Client: The target is a GIY-YIG nuclease family protein from Bacteroidota: MTYKTYILFSPSKNRFYIGSTSDELSQRIRRHNTNHKGFTGNNADWILMYYEQFSTKKEALDRERQIKAWKSKVKILALINKLS

The starting nanobody, numbered sequentially along its chain, is: QVQLQESGGGLVQAGGSLRLSCTTSGFTDDIIALSWFRQAPGEEREFVGAIYVSNGYTDYADSVEGRFTISRDNAKNTFYLQMNSLKTEDTAVYYCARRDLSRVGRGVGGSYYVWGQGTQVTVSS

Predicted complex (target, then binder):
Amino acid sequence: MTYKTYILFSPSKNRFYIGSTSDELSQRIRRHNTNHKGFTGNNADWILMYYEQFSTKKEALDRERQIKAWKSKVKILALINKLS
Amino acid sequence: QVQLQESGGGLVQAGGSLRLSCTTSGFTDDIIALSWFRQAPGEEREFVGAIYVSNGYTDYADSVEGRFTISRDNAKNTFYLQMNSLKTEDTAVYYCARRDLSRVGRGVGGSYYVWGQGTQVTVSS
């Protein structure tokens, strides 16, 4: 089982979302874009920008916390577009 | 097996335009982003721009914003870099790249690019 740390971006909200999951990413992203609140359903426009894989849940959660702690769109974009 | 091939590079005068093409093996649900990078002599390879496959969102480096445009043609498995108002500092080898959603991807801290061979763009004054 692999664990993933991922970065989503919503163009309509101009916002990043950082998360982690053991689920398949396409399934997880679909859930992020589905809203069950209220009787008028809303779909968000989250797109996957970047992800990393880990063998342990702790590693993925630690990476998520690290990226969230940056509080910087500039650093997030640098990671997304970084050459490996 | 994923393959990318750039074309359309060449010599152009400053202020001119050029369109690069990148043909890749099949567009699939596994593709996150189709990207352009460039490398000038003696410099590190730098990000130029990307198109995100799920909804067509595009993002560009500040140095090219407003002058360069990325587009794609899914039927031809091809994406493009339209470069307008070219400057001598745009001279570089341009690479197309592809980042896939992979379950056997690399470990901590990496992004997964597959690279083309590069095409030279030379902008003369």

Consultant: Every structure and binding effect here is a computer prediction, not a measurement.

Client: What does Tyr57Val + Gly105Ala do to the nanobody?

Consultant: Computed binding goes down. The binder's Tyr57, in the CDR2 loop, rests against target Phe9, Pro11 and Ile47, while its Gly105, in CDR3, grazes target Gln53. Valine probably cannot cover that nonpolar patch as a ring does, but the variant has no reliable pose to check.

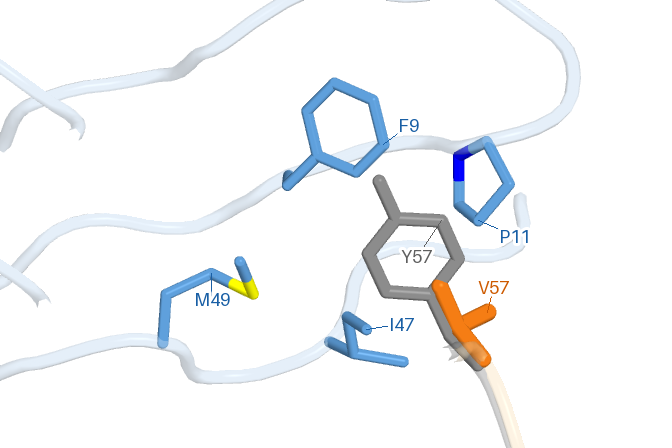
Tyr57Val is overlaid on the earlier pose, with the old side chain gray, the new one orange, and target Phe9, Pro11 and Ile47 blue. Each close-up shows one of several predicted models, with close polar atoms joined by dashes; the description keeps to bonds found in a majority of the models.

Client: And Ser54Phe + Val104Leu?

Consultant: That lowers computed binding. Binder Ser54 and Val104 only brush target Ile47 and Gln53, respectively. Larger side chains might crowd those edges, though the resulting complex is too uncertain to tell.

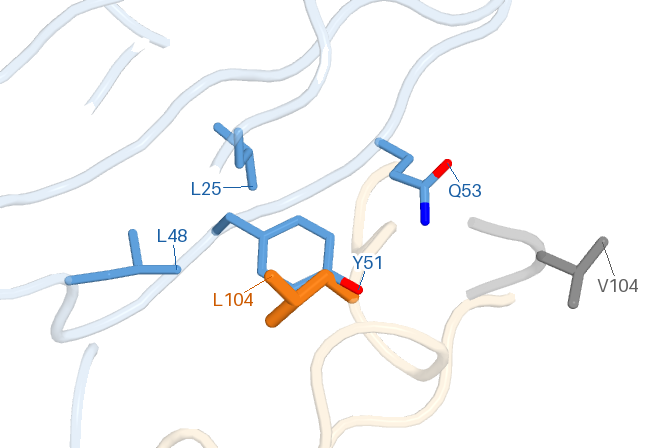
Val104Leu is laid onto the earlier pose near target Tyr51 and Gln53.

Client: What about Ser54Tyr + Gly109Arg?

Consultant: Computed binding falls. The backbone of binder Gly109 hydrogen-bonds to target Glu52. Arginine might seem a good partner for that acid, yet no dependable pose emerges. Losing glycine's flexibility or adding bulk at binder position 54 could be responsible.

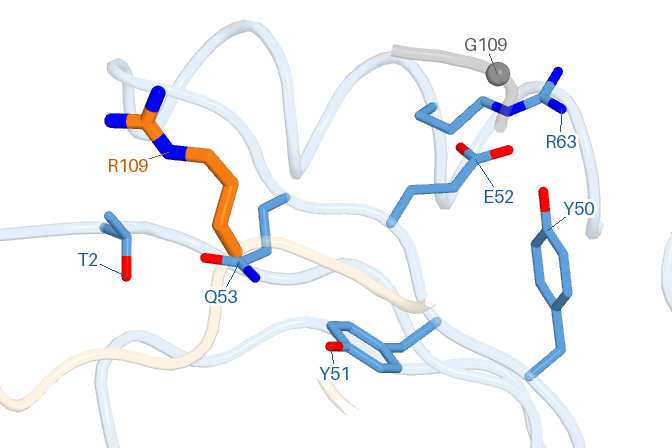
Gly109Arg is overlaid on the earlier pose beside target Glu52, Gln53 and Arg63.

Client: How does Ile32Leu + Tyr57Arg fare?

Consultant: It takes computed binding down. Binder Ile32, in CDR1, sits against target Leu48 and Tyr51. Leucine changes its branching, while arginine brings a charge to the nonpolar patch under binder Tyr57. Either could hurt, and the new contacts are unresolved.

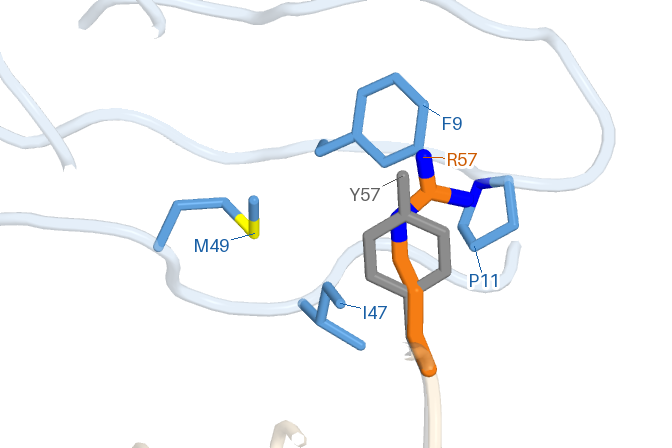
Tyr57Arg is placed on the earlier pose by target Phe9, Pro11 and Ile47.

Client: And Tyr52Val + Asp59Ile?

Consultant: Computed binding drops, leaving the starting nanobody as the best design so far. In CDR2, Tyr52 leans on target Ile47 and Met49, and Asp59 skims target Leu77 and Asn81. The variant cannot be placed reliably, but losing the ring plausibly costs hydrophobic contact.

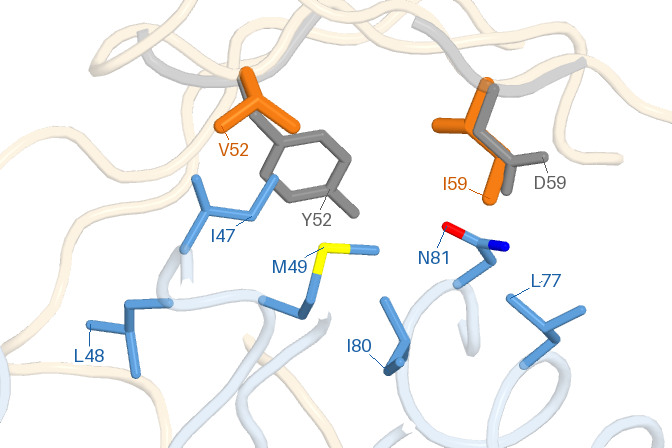
Tyr52Val + Asp59Ile is overlaid on the earlier pose near target Ile47, Met49, Leu77 and Asn81.

Client: What happens with Leu101Met + Val104Pro?

Consultant: Computed binding goes up sharply, and both swaps carry forward in the best design so far. Binder Leu101 lies against target Leu25 and Tyr51; methionine instead meets target Ser26 and Leu48, and its backbone hydrogen-bonds to Tyr51. Where valine only brushes target Gln53, Pro104 nestles against both Tyr51 and Gln53. Binder Ile32 also picks up target Met49. Proline restricts the backbone and may steady CDR3, though neither swap can be credited alone.

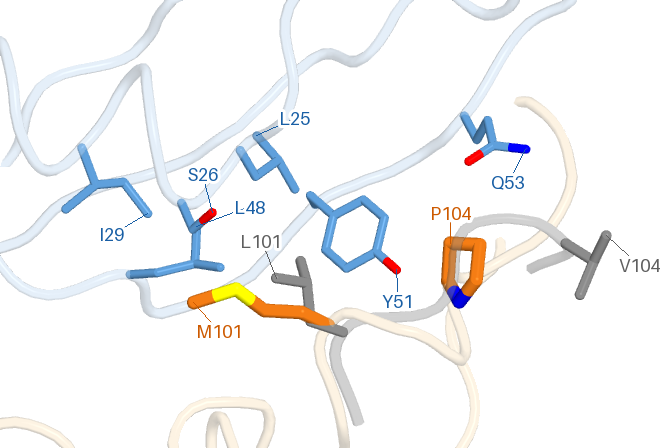
Leu101Met + Val104Pro is shown with target Ser26, Leu48, Tyr51 and Gln53.

Client: What about Ile32Lys + Asn55Tyr?

Consultant: Computed binding goes far down. Binder Ile32 contacts target Leu48, Met49 and Tyr51, and Asn55, in CDR2, contacts target Ile47. No trustworthy pose results. Burying lysine's charge among hydrophobic groups is probably costly, and tyrosine may be too large.

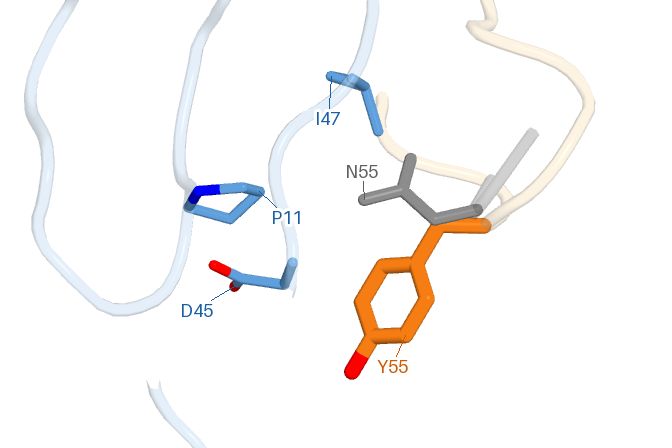
Asn55Tyr is laid onto the earlier pose near target Pro11, Asp45 and Ile47.

Client: And Arg99Tyr + Gly109Leu?

Consultant: There is a steep fall in computed binding. Arg99, in CDR3, hydrogen-bonds to the target backbone at Met49 and Ile80, whereas binder Gly109 now lacks a lasting contact. Tyrosine probably cannot reproduce the bridge made by arginine's several donors, although the variant's placement is uncertain.

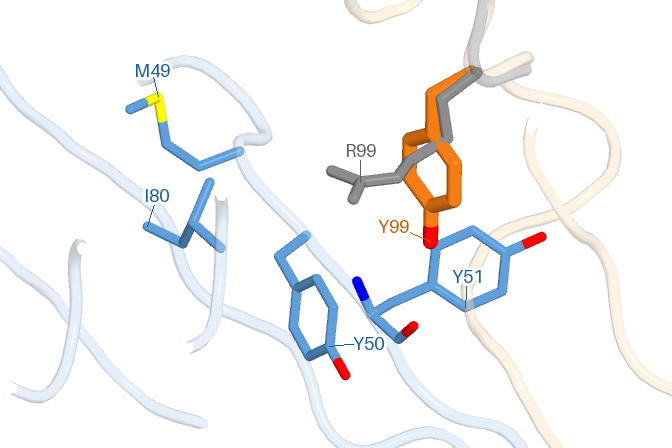
Arg99Tyr is overlaid on the earlier pose by target Met49 and Ile80.

Client: How about Ser102Val + Gly105Ser?

Consultant: Computed binding drops heavily. Binder Ser102 only grazes target Tyr51, and Gly105 grazes target Tyr51 and Glu52. With no credible pose for the variant, these light contacts do not explain the loss.

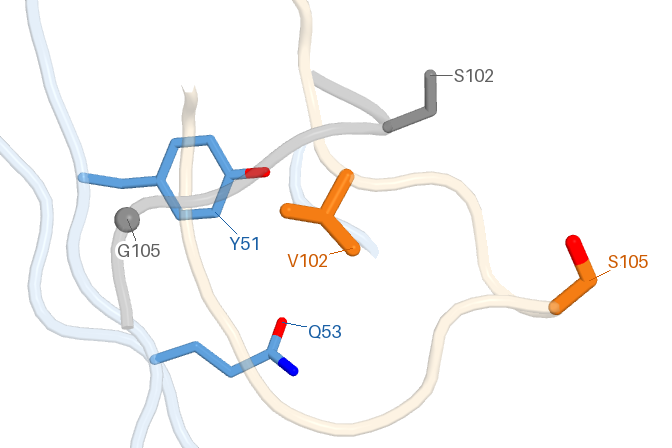
Ser102Val + Gly105Ser is placed on the earlier pose near target Tyr51 and Gln53.

Client: What does Arg99Ile + Val108Tyr do?

Consultant: It sends computed binding far down. Isoleucine's side chain cannot supply binder Arg99's hydrogen bonds, and tyrosine may not fit where binder Val108 meets target Phe54. Both explanations are tentative, since the complex is poorly defined.

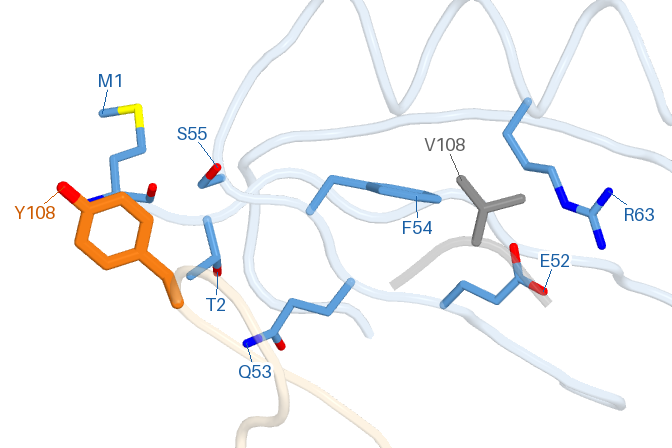
Val108Tyr is overlaid on the earlier pose beside target Gln53, Phe54 and Ser55.

Client: And Met101Leu + Pro104Leu?

Consultant: Computed binding falls a long way. This restores the binder's original Leu101 and removes the proline lying against target Tyr51 and Gln53. No clear pose remains, suggesting that hydrophobicity alone is not enough at these positions.

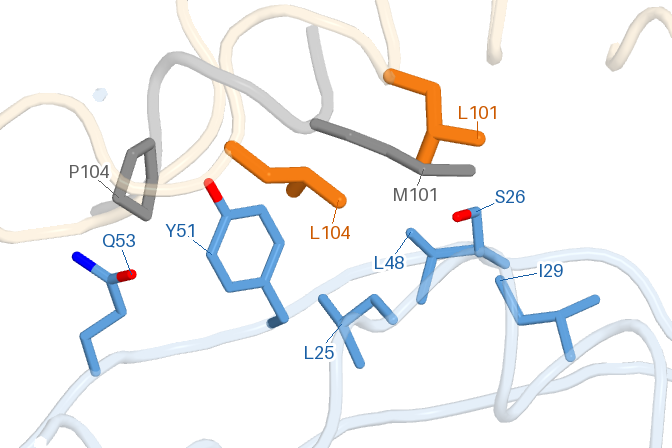
Met101Leu + Pro104Leu is shown with target Ser26, Leu48, Tyr51 and Gln53.

Client: What about Asn55Leu + Arg103Lys?

Consultant: Computed binding is much lower. Leucine replaces the binder's polar Asn55 beside target Ile47, while lysine keeps the charge of binder Arg103, which only skims target Tyr51. The new arrangement is uncertain, and the old contacts offer no clear cause.

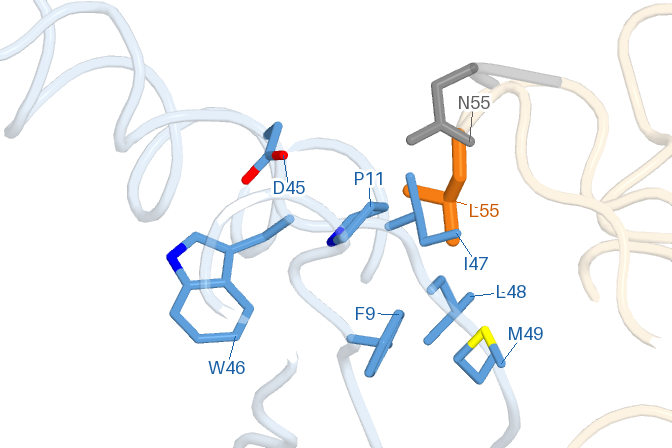
Asn55Leu is laid onto the earlier pose near target Asp45 and Ile47.

Client: How does Asn55Ser + Met101Ile fare?

Consultant: Computed binding rises greatly, making this the best design so far, with both swaps kept. Binder Ser55 still touches target Ile47. Ile101 retains the contact with target Leu48 and the backbone bond to Tyr51, but leaves Ser26.

Elsewhere, new hydrogen bonds join the binder's Gly105 backbone to target Lys82, its Arg106 backbone to the target's Gln53 backbone, and its Tyr112 to the target's Ile80 backbone. In exchange, binder Ile32, Arg99 and Trp115 lose their respective contacts with target Tyr51, Ile80 and Leu83. A smaller serine or a stiffer, branched isoleucine may let the loops reseat; their effects are not separated.

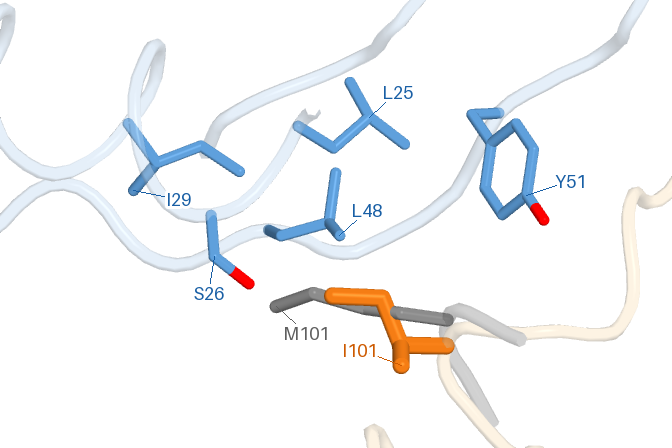
Met101Ile is shown with target Ser26, Leu48 and Tyr51.

Client: And Ser102Arg + Pro104Val?

Consultant: Computed binding plunges. Binder Pro104 now lies along target Tyr51, Glu52 and Gln53, while Ser102 hardly reaches that tyrosine. Valine may loosen the loop and arginine may crowd it, though there is no reliable structure to confirm either.

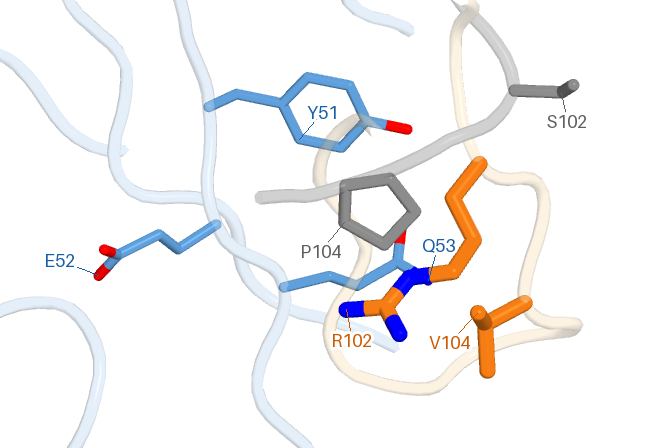
Ser102Arg + Pro104Val is overlaid on the earlier pose by target Tyr51, Glu52 and Gln53.

Client: What happens with Pro104Asn + Val108Leu?

Consultant: Computed binding goes down sharply. Neither new residue holds a steady contact, so the proline's packing and binder Val108's backbone bonds to target Gln53 disappear. Binder Ile101 and Gly105 also lose their bonds to target Tyr51. Gains elsewhere, including a bond from binder Asp100's backbone to that tyrosine, apparently do not compensate.

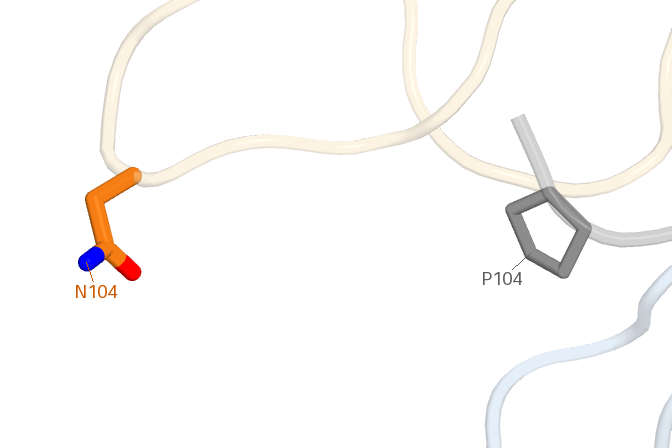
Pro104Asn is shown with the old binder laid onto the new pose and no target residue near enough to draw.

Client: How about Ser102Val + Arg103Phe?

Consultant: The result is a large drop in computed binding. Binder Val102 gains packing and a backbone bond with target Tyr51, but Phe103 loses the backbone bond arginine makes there. Binder Ile101 loses its bond too, and Pro104 leaves target Tyr51 and Glu52. One residue's gain seems to come at its neighbours' expense.

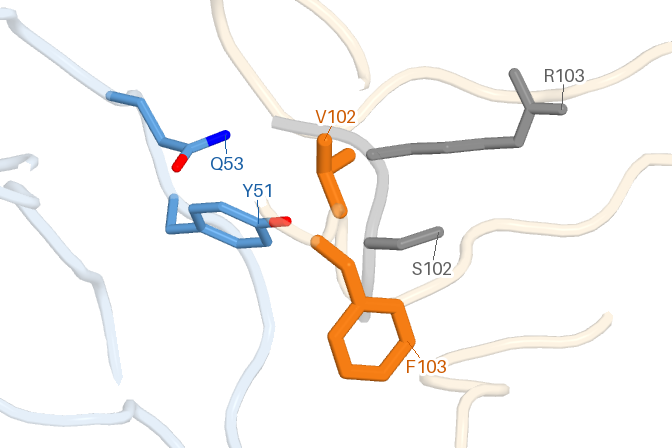
Ser102Val + Arg103Phe is shown beside target Tyr51 and Gln53.

Client: And Gly109His + Tyr112Trp?

Consultant: Computed binding goes down. Tryptophan preserves binder Tyr112's packing against target Tyr50, Lys82 and Ser84, but not its hydrogen bond to the Ile80 backbone. Binder Gly109 brushes target Gln53, while histidine finds no stable partner. The tyrosine hydroxyl may matter, though histidine could share the blame.

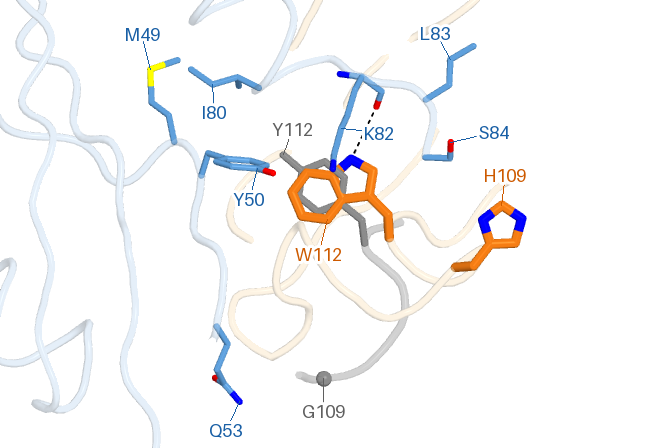
Gly109His + Tyr112Trp is shown with target Tyr50, Gln53, Ile80 and Lys82.

Client: What does Tyr57Arg + Pro104Val do?

Consultant: It cuts computed binding severely. The binder gives up both the aromatic ring over target Phe9, Pro11 and Ile47 and the proline along target Tyr51 to Gln53. Either loss could matter, and no convincing pose emerges.

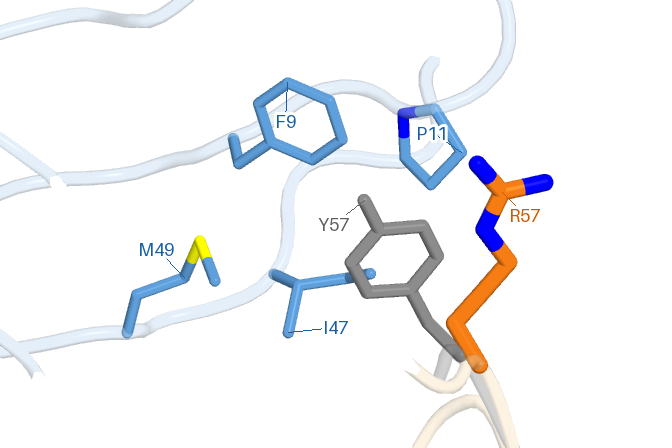
Tyr57Arg is laid onto the earlier pose near target Phe9, Pro11 and Ile47.

Client: And Ile101Leu + Pro104Val?

Consultant: Computed binding falls steeply. Binder Leu101 shifts from target Leu48 to Leu25 and loses the bond to Tyr51, while Val104 merely grazes target Gln53. Binder Gly105 and Arg106 lose their backbone pairing with the target, although Ser111 gains one. This variant is the starting nanobody plus Asn55Ser, so that swap alone cannot account for the improvement.

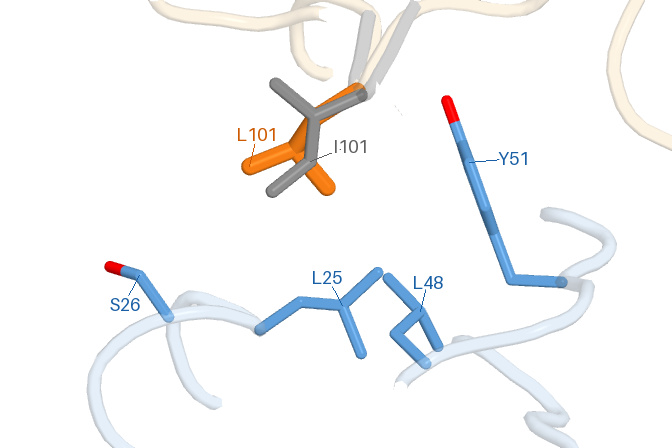
Ile101Leu is shown with target Leu25, Leu48 and Tyr51.

Client: Which design is best overall?

Consultant: The one carrying Asn55Ser + Leu101Ile + Val104Pro, with computed binding far above the start and a confidently predicted interface: QVQLQESGGGLVQAGGSLRLSCTTSGFTDDIIALSWFRQAPGEEREFVGAIYVSSGYTDYADSVEGRFTISRDNAKNTFYLQMNSLKTEDTAVYYCARRDISRPGRGVGGSYYVWGQGTQVTVSS

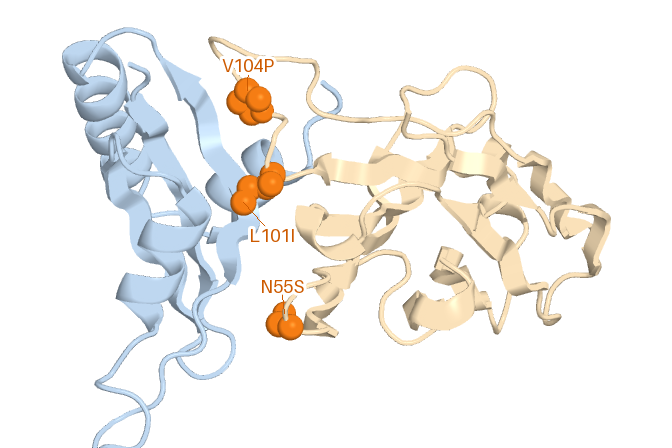
The whole final complex has the target in pale blue, the binder in pale orange, and the side chains changed from the start as orange spheres.

Client: What does this target want from a binder?

Consultant: The predictions favor a CDR3 whose backbone hydrogen-bonds along the target strand from Tyr51 to Gln53, through binder residues 101, 103, 105, 106 and 108. Branched, hydrophobic Ile101, rigid Pro104 and tiny Gly105 appear to support that shape.

They also favor nonpolar cover for target Phe9, Pro11 and Ile47 to Met49, supplied by binder Ile32 and aromatic Tyr52 and Tyr57, with a small polar residue at 55. Binder Arg99, Tyr112 and Tyr113 offer hydrogen bonds to the target backbone, while framework Phe37, Arg45 and Phe47, never varied, hold the target's tail around Asn81 and Leu83.

In the binder, avoid charges at 32 or 57, bulk at 54, 55 or 109, shrinking Tyr52, and replacing Arg99 or Pro104. Because the swaps come in pairs, each single-position preference remains an inference, but the predictions favor keeping the whole loop's fit over gaining one local contact.